The target is ribosome-recycling factor, which helps take ribosomes apart after translation. Its sequence: MLKEIKTKTKERMLKTIQSFYNDIKGIRTGRASASLLDGIVVNIYGGHQKLNQVAGVSVTDNKTLLIKVWDIGVIGEVKNAILNANLNLNPVVEGNTIRIVLPDLTQETRERLVKLLHQFAENARVAIRNIRRDIMEEIERMQENKKISEDDFHNAKKEIQNITDDNIKKIDGELSIKEKDILNY

The site spans a helical surface and neighbouring loops, with a mix of nonpolar, polar and charged side chains. The starting design is an 89-residue minibinder: SEEEEVEEAKEELEELKTRIRNLYRNLVGLIGNEGAPPDNEEKAKETEAQIKAAQAELQKKIDELKAEFPSVSAAELDAIAGGKLTPFQ

Modelled complex:
């Protein structure tokens, strides 16, 4: 019973953490990174393929991504997948390669991106605290209905708070890293 | 039933919150790539307006849910209002 509550808490908070990582991974720094394209899915061969399964992504300088498509027959589909990902990039096809040149980031743009980053982090922290509240209410009802002892209730509250604190630390740690990357590169 | 209507309203609110999150993700891409393509600045302004409109719609639906179903607790409304991306101030 309490083991199931602990597992449920970790699973719900992990989903929140993964959603947060997905929200911020597309936030650009001053350096080109293959990770900018991680979420792109290409509809080819009658199915869905990740971009990195059908192409090699490399960085040739600080601002250029090169996407070398294994099968030139699908290069149009790969370009379209990049355009449809709503990353607002300008891919240019050159043979079996797609080139993306990223514009320079101004200090003003960097500050705007940091503000958005902090908004994503705050919403993630709020979501984590809402999960904690839901779980605390659940174990409180279990104690009120005498399904768990007072000692088990106290220990469960402590464990849920520790899980919560660990997940908040993950959000804050990633926020700090990403913010430094945006501002310094 | 009242219970079914409240659950449908909550689902609509969650869909709208998801739309707002996706608009913020698009805005991040537009801001980070201003000037390439050249119309990204105009698209960013349009996206900000869409976010404002969607946030206003979300608030209106929350107010309607509270007025139509007074039995919905303040804690439930706070969870709905606080769980997804909110307006930048």
């Amino acid at each position: 019973m309490l083991k199931e509550i602990k597992t449920k808490t970790k699973e719900r908070m992990l989903k929140t953490i993964q959603s947060f990582y997905n929200d911020i991974k597309g936030i650009r720094t001053g350096r080109a990174s293959a990770s900018l394209l991680d979420g792109i899915v290409v509809n080819i061969y009658g199915g869905h393929q990740k971009l990195n399964q059908v192409a090699g992504v490399s960085v040739t300088d600080n601002k250029t991504l090169l996407i070398k498509v294994w099968d030139i027959g699908v290069i149009g589909e790969v370009k379209n997948a990049i355009l449809n990902a709503n990353l607002n990039l300008n891919p240019v096809v050159e043979g079996n390669t797609i080139r993306i040149v990223l514009p320079d980031l101004t200090q003003e743009t960097r500050e705007r991106l940091v503000k958005l980053l902090h908004q994503f982090a705050e919403n993630a922290r709020v979501a984590i605290r809402n999960i904690r509240r839901d779980i605390m209410e659940e174990i409180e009802r279990m104690q009120e209905n005498k399904k768990i002892s007072e000692d088990d209730f106290h220990n469960a509250k402590k464990e849920i708070q520790n899980i919560t604190d660990d997940n908040i630390k993950k959000i804050d740690g990633e926020l700090s890293i990403k913010e430094k990357d945006i501002l310094n590169y | 039933s009242e219970e079914e209507e409240v659950e449908e309203a909550k689902e609509e609110l969650e869909e709208l919150k998801t739309r707002i999150r996706n608009l913020y993700r698009n805005l991040v891409g537009l801001i980070g790539n201003e000037g390439a393509p050249p119309d990204n600045e105009e698209k960013a302004k349009e996206t900000e307006a869409q976010i404002k409109a969607a946030q206003a719609e979300l608030q209106k639906k929350i107010d309607e849910l509270k007025a139509e179903f007074p039995s919905v607790s303040a804690a439930e409304l706070d969870a709905i209002a606080g769980g997804k991306l909110t307006p930048f101030q």

All structures and effects described here come from computation, with no experiment behind them. Each variant is made from, and compared with, the best design so far, called the incumbent.

Q: What comes of changing Phe88 to Leu in the binder's tail?

A: The variant comes out behind in the prediction, and the starting design stays. Phe88 rests against target Leu116, whereas leucine only grazes target Leu116 and Gln119. The smaller side chain probably covers this nonpolar spot less well.

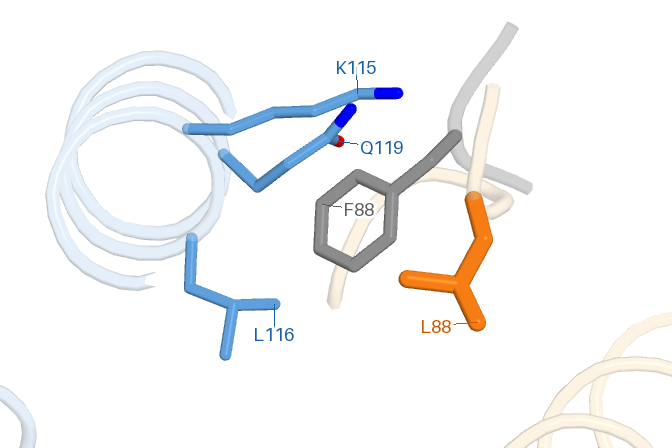
Phe88 to Leu, with the old side chain in gray, the new one in orange, and target Lys115, Leu116 and Gln119 in blue. Here and below, any dashes link polar atoms that lie close in one sampled model; some don't hold up in repeat predictions, and the text doesn't count them.

Q: Does Gly32 to Ala, in the binder's first helix, help or hurt?

A: By the model, this variant is less likely to bind, so it is dropped. Alanine keeps the backbone hydrogen bond to target Arg28 and adds packing against target Arg28 and Leu113. These contacts look like gains and do not explain the setback.

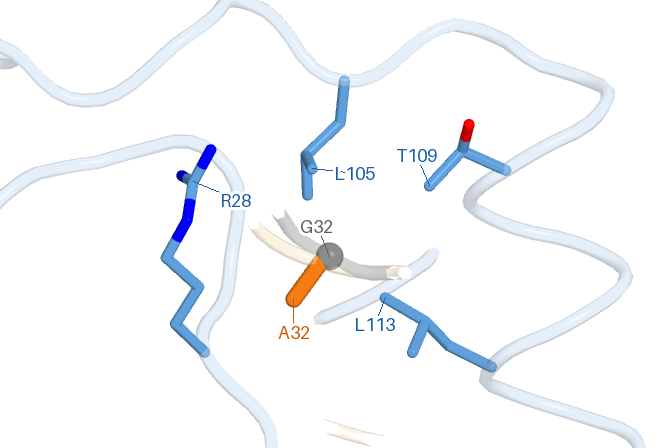
Gly32 to Ala, beside target Arg28, Leu105, Thr109 and Leu113.

Q: How does Pro37 to Leu, in the loop after the binder's first helix, fare together with Phe88 to Leu?

A: The pair comes out ahead in the prediction and becomes the incumbent. Like the proline, Leu37 lies against target Asn88, Leu89 and Asn90, and binder Asn33 now also meets target Leu89. Since Phe88 to Leu hurts on its own, the gain points to Leu37. Freed of proline's rigid ring, the binder loop may settle more closely against the target's.

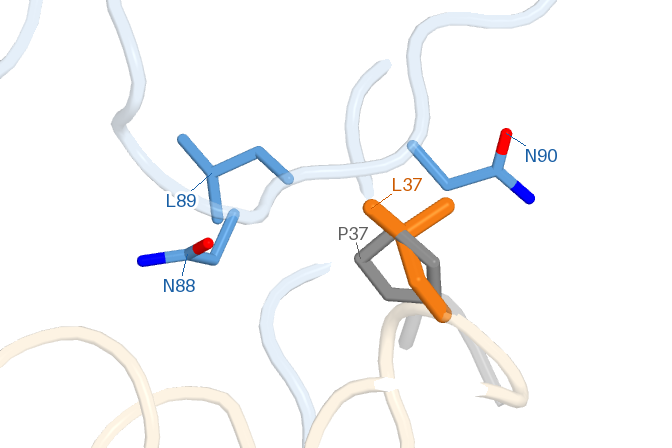
Pro37 to Leu, with target Asn88, Leu89 and Asn90.

Q: What about Tyr24 to Pro with Leu30 to Asn, both in the binder's first helix?

A: The variant falls far behind in the prediction, with no reliable placement on the target. In the incumbent, Tyr24 covers target Leu116 and Phe120, and Leu30 leans on target Asn88. Proline lacks the backbone NH that a helix uses for hydrogen bonding, and asparagine offers less nonpolar surface than leucine. Either could be responsible.

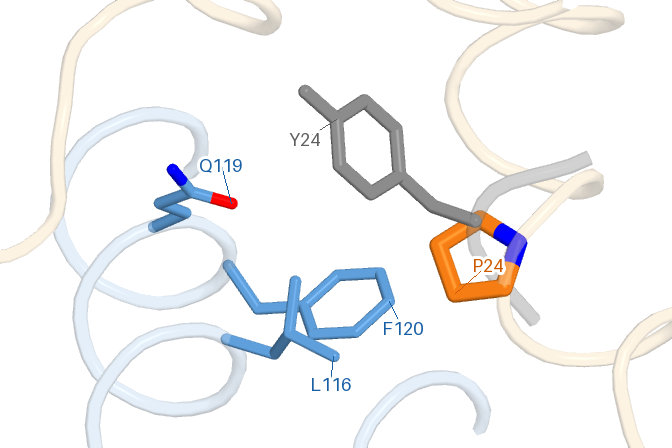
Tyr24 to Pro, laid onto the incumbent's pose near target Leu116, Gln119 and Phe120.

Q: Suppose the binder takes Arg21 to His and Glu34 to Val in its first helix, and Glu48 to Asp in its second?

A: The model finds it far less likely to bind. His21 loses arginine's salt bridge to target Asp23. Val34 trades a salt bridge to target Arg112 for contact with target Leu113, while Asp48 keeps its own bridge to that arginine. The binder shifts, and its Tyr24 and Leu27 leave target Leu116, suggesting that the lost charge pairs help hold the helix in position.

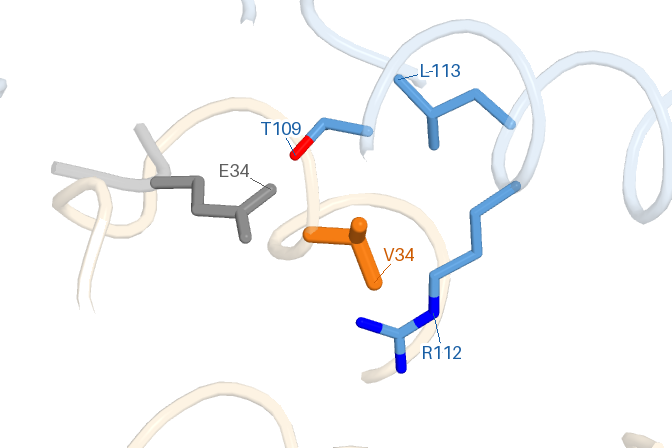
Glu34 to Val, with the old binder laid onto the new pose, near target Thr109, Arg112 and Leu113.

Q: How does the binder respond to Arg25 to Leu in the first helix, Asn40 to Tyr in the second and Thr86 to Leu in the tail?

A: It lands far behind the incumbent in the prediction. Leu25 touches target Asp23 and Phe120 but cannot keep arginine's salt bridge to the aspartate. Tyr40 gives up a hydrogen bond to the backbone of target Asn88, and binder Asn33 and Leu37 both let go of target Leu89. A looser hold on that loop may outweigh Leu86's new backbone hydrogen bond to target Gln119.

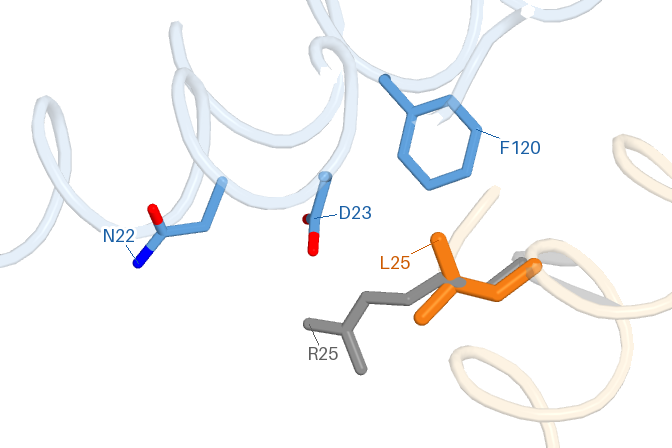
Arg25 to Leu, beside target Asn22, Asp23 and Phe120.

Q: What follows from Ala36 to His, at the end of the binder's first helix, with Gln89 to Asp at its C-terminus?

A: Binding becomes far less likely, by the model. His36 still meets target Pro103, and Asp89, like the glutamine, only brushes target Lys115. However, binder Asn33 and Leu37 lose target Leu89, and Asn40 loses its hydrogen bond to target Asn88. The bulkier histidine may push that loop away, though neither replacement is tested alone.

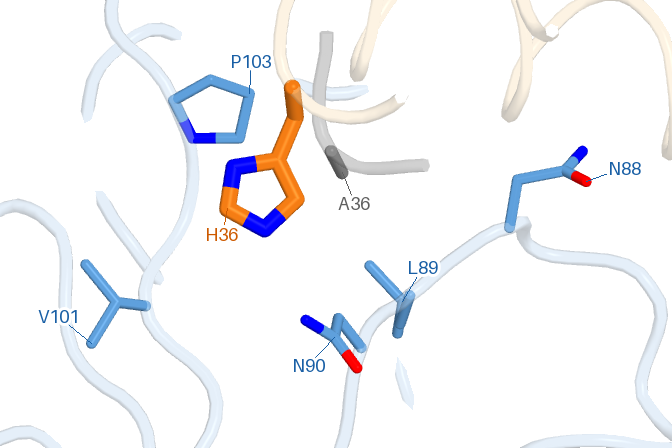
Ala36 to His, among target Asn88, Leu89, Asn90, Val101 and Pro103.

Q: Does Ile31 to Leu, in the binder's first helix, make a difference?

A: Yes, the prediction puts it behind the incumbent. Ile31 fits against both Arg112 and Leu113 of the target, while leucine keeps only the arginine. The two side chains are isomers, so the position of the branch seems to matter here.

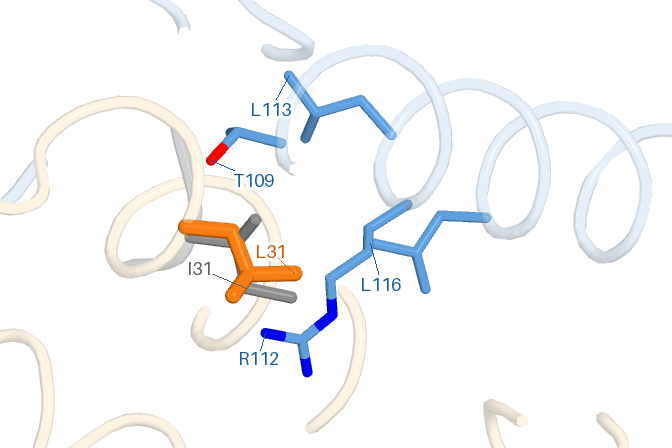
Ile31 to Leu, with target Thr109, Arg112, Leu113 and Leu116.

Q: Where do Val28 to Glu, Ala36 to Tyr and Asn40 to Leu, across the first two helices, leave the binder?

A: It comes out far behind, and the prediction settles on no dependable pose. Val28 sits on target Ile27 and Leu116 in the incumbent, a nonpolar patch where burying a charge should be costly. Tyrosine may also crowd target Pro103, and leucine cannot supply Asn40's side-chain hydrogen bond to the target backbone. The three effects cannot be separated.

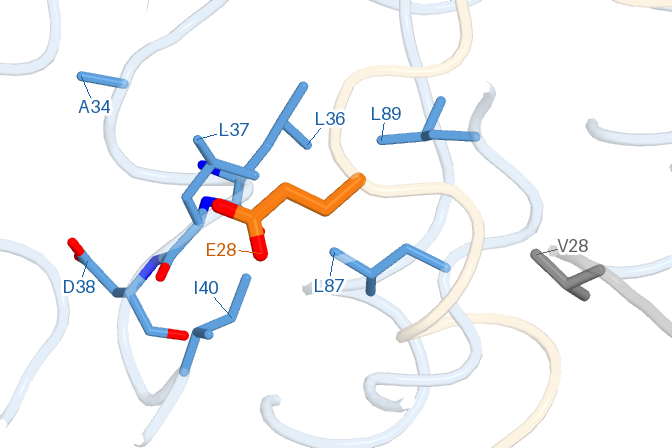
Val28 to Glu, laid onto the incumbent's pose, with target residues including Leu36, Leu37, Leu87 and Leu89.

Q: What is the effect of Glu34 to Trp in the binder's first helix, plus Gly83 to Leu in its tail?

A: This variant is far less likely to bind, by the model, which cannot place it with confidence. Tryptophan removes the charge that pairs with target Arg112. Leucine adds bulk where glycine skims target Asn123 and Val126, and may restrict how the tail bends. Both are plausible causes.

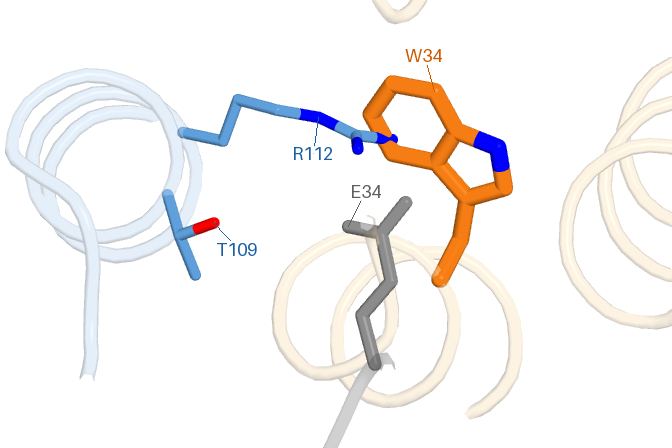
Glu34 to Trp, laid onto the incumbent's pose beside target Thr109 and Arg112.

Q: And Val28 to Ala in the binder's first helix, with Ala79 to Glu in the third and Leu85 to Ala in the tail?

A: The combination comes out behind in the prediction. Ala28 hardly reaches target Ile27 and Leu116, Ala85 loses leucine's contacts with target Phe120 and Asn123, and Glu79 lacks alanine's backbone hydrogen bond to target Asn130. Trimming two nonpolar side chains probably leaves the interface less well filled.

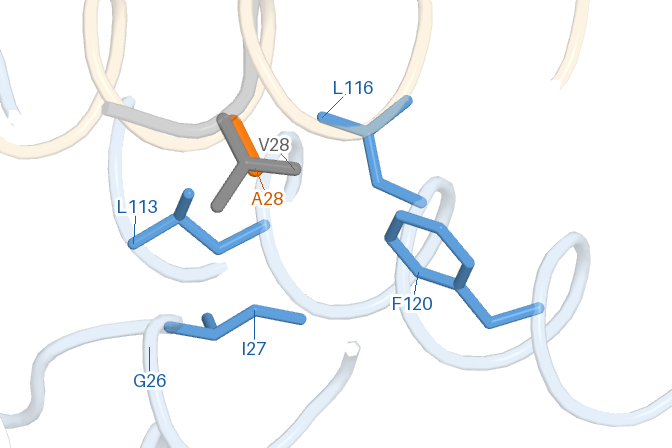
Val28 to Ala, facing target Gly26, Ile27, Leu113, Leu116 and Phe120.

Q: How do Val28 to Leu, Asn33 to Phe and Leu37 to Tyr work out, in and just after the binder's first helix?

A: By the model, they make binding far less likely, and no trustworthy pose emerges. The incumbent's Asn33 hydrogen-bonds to the backbone of target Leu87, which a phenylalanine side chain cannot do. All three replacements also enlarge residues already touching the target, so crowding is a reasonable guess.

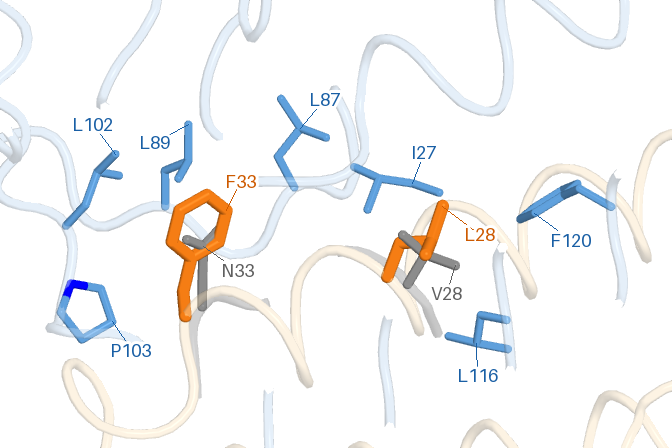
Asn33 to Phe and Val28 to Leu, with target residues including Ile27, Leu87, Leu89, Pro103 and Leu116.

Q: What happens with Leu37 to Pro, joined by Gln59 to Arg and Ala74 to Phe in the binder's second and third helices?

A: The prediction places this variant behind, so Leu37 stays. Where leucine meets target Asn88, Leu89 and Asn90, proline only grazes the first, and binder Asn33 loses target Leu89 too. Binder positions 59 and 74 make no lasting target contact before or after, leaving proline as the likeliest cause.

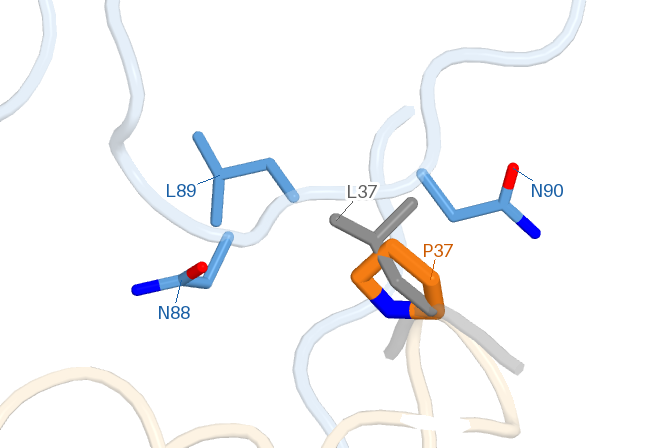
Leu37 to Pro, beside target Asn88, Leu89 and Asn90.

Q: What if the binder's first helix carries Arg21 to Asn, Arg25 to Tyr and Ala36 to Arg?

A: The result is far behind in the prediction, and its position on the target is uncertain. Both arginines that pair with target Asp23 are gone, and a long, charged side chain replaces the alanine against target Pro103. Lost attraction, crowding or both could account for it.

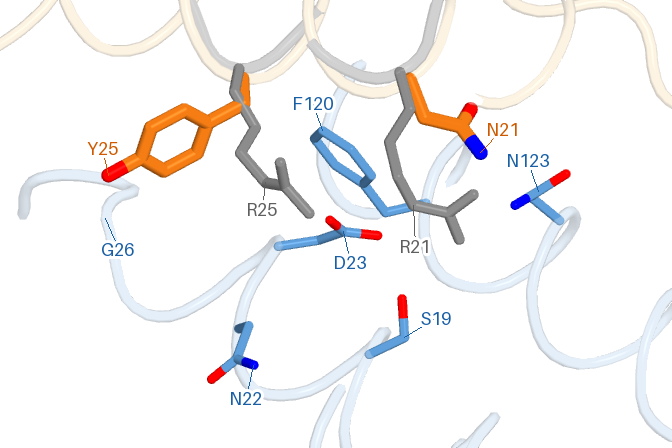
Arg25 to Tyr and Arg21 to Asn, laid onto the incumbent's pose near target Ser19, Asn22, Asp23 and Phe120.

Q: How does the binder do with Arg25 to Thr in that same helix?

A: It is more likely to bind, by the model, and becomes the incumbent. Threonine gives up the salt bridge to target Asp23 and has no stable target contact itself. Binder Tyr24 gains target Gln119 and Asn26 hydrogen-bonds to target Asn88, while other contacts lapse, including Glu48's bridge to target Arg112. The helix may be resettling favourably, but these mixed changes give no clear reason.

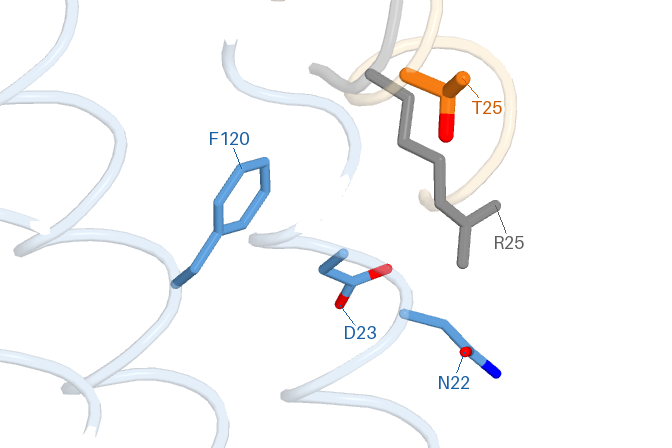
Arg25 to Thr, with target Asn22, Asp23 and Phe120.

Q: What does Gly32 to Ala do alongside Lys84 to Leu and Thr86 to Val in the binder's tail?

A: The variant comes out ahead in the prediction, and all three replacements are kept. Ala32 retains the backbone hydrogen bond to target Arg28 and adds contact with target Leu113. Where threonine only skims the surface, Val86 nestles against target Asn123 and Val126, and its backbone hydrogen-bonds to target Gln119. Neither lysine nor leucine at 84 holds a target contact. Because Ala32 alone hurts the starting design, a better-seated tail is a plausible explanation, though not an isolated one.

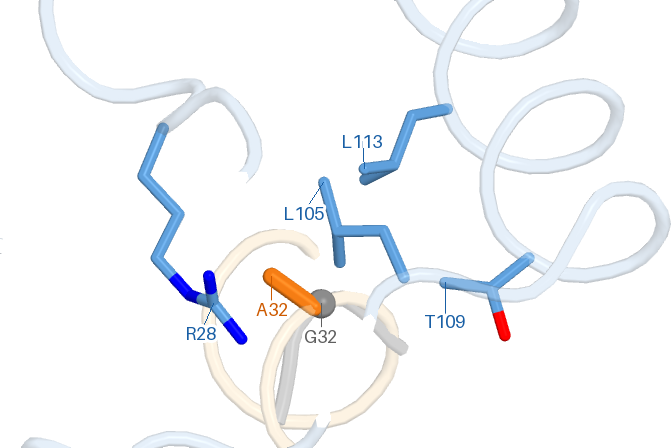
Gly32 to Ala, near target Arg28, Leu105, Thr109 and Leu113.

Q: How does a variant with Tyr24 to Asn, Ile31 to Trp and Ala36 to Phe, all in the binder's first helix, compare?

A: The model makes it far less likely to bind, and the incumbent stands. Asn24 keeps target Phe120 but loses Leu116 and Gln119, and Trp31 exchanges target Leu113 for Leu116. Phe36 stays on target Pro103 and gains Asn90, but it loses target Leu89, as do binder Asn33 and Leu37. The large rings may disturb a close fit, while asparagine covers less than tyrosine.

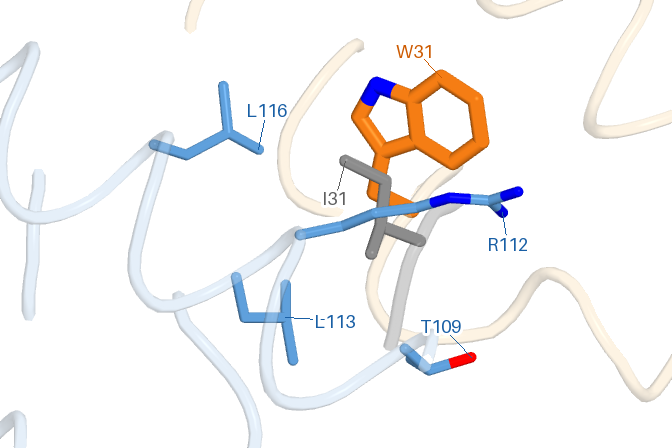
Ile31 to Trp, among target Thr109, Arg112, Leu113 and Leu116.

The best design overall carries Arg25 to Thr, Gly32 to Ala, Pro37 to Leu, Lys84 to Leu, Thr86 to Val and Phe88 to Leu. It comes out far ahead of the start, with a confidently predicted interface. Its sequence: SEEEEVEEAKEELEELKTRIRNLYTNLVGLIANEGALPDNEEKAKETEAQIKAAQAELQKKIDELKAEFPSVSAAELDAIAGGLLVPLQ

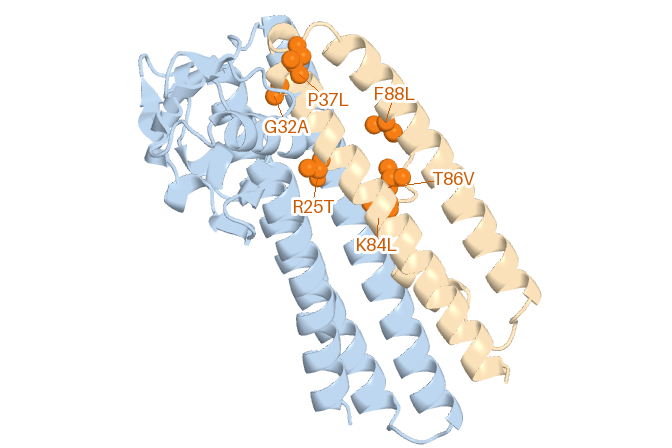
The whole final complex, with the target in pale blue, the binder in pale orange and side chains that differ from the start as orange spheres.

Against this target, the predictions favor a first helix that lays Tyr24, Leu27, Val28 and Ile31 over the nonpolar patch of target Ile27, Leu113, Leu116 and Phe120, with an acidic residue at binder position 34 for target Arg112. At the target's loops, they favor leucine at binder position 37, a small alanine at 36, and asparagines at 33 and 40 that hydrogen-bond to the target backbone. In the preferred design, the third helix rests near target Asn130 and Asp134, while the tail offers a compact valine at 86 and backbone hydrogen bonds to target Gln119.

The predictions disfavor leucine at binder position 31 and proline at 37. Judging only from combined replacements, they also argue against proline or a small polar residue at 24, a charge or change of size at 28, bulk at 33 or 36, and loss of the polar side chains at 34 and 40.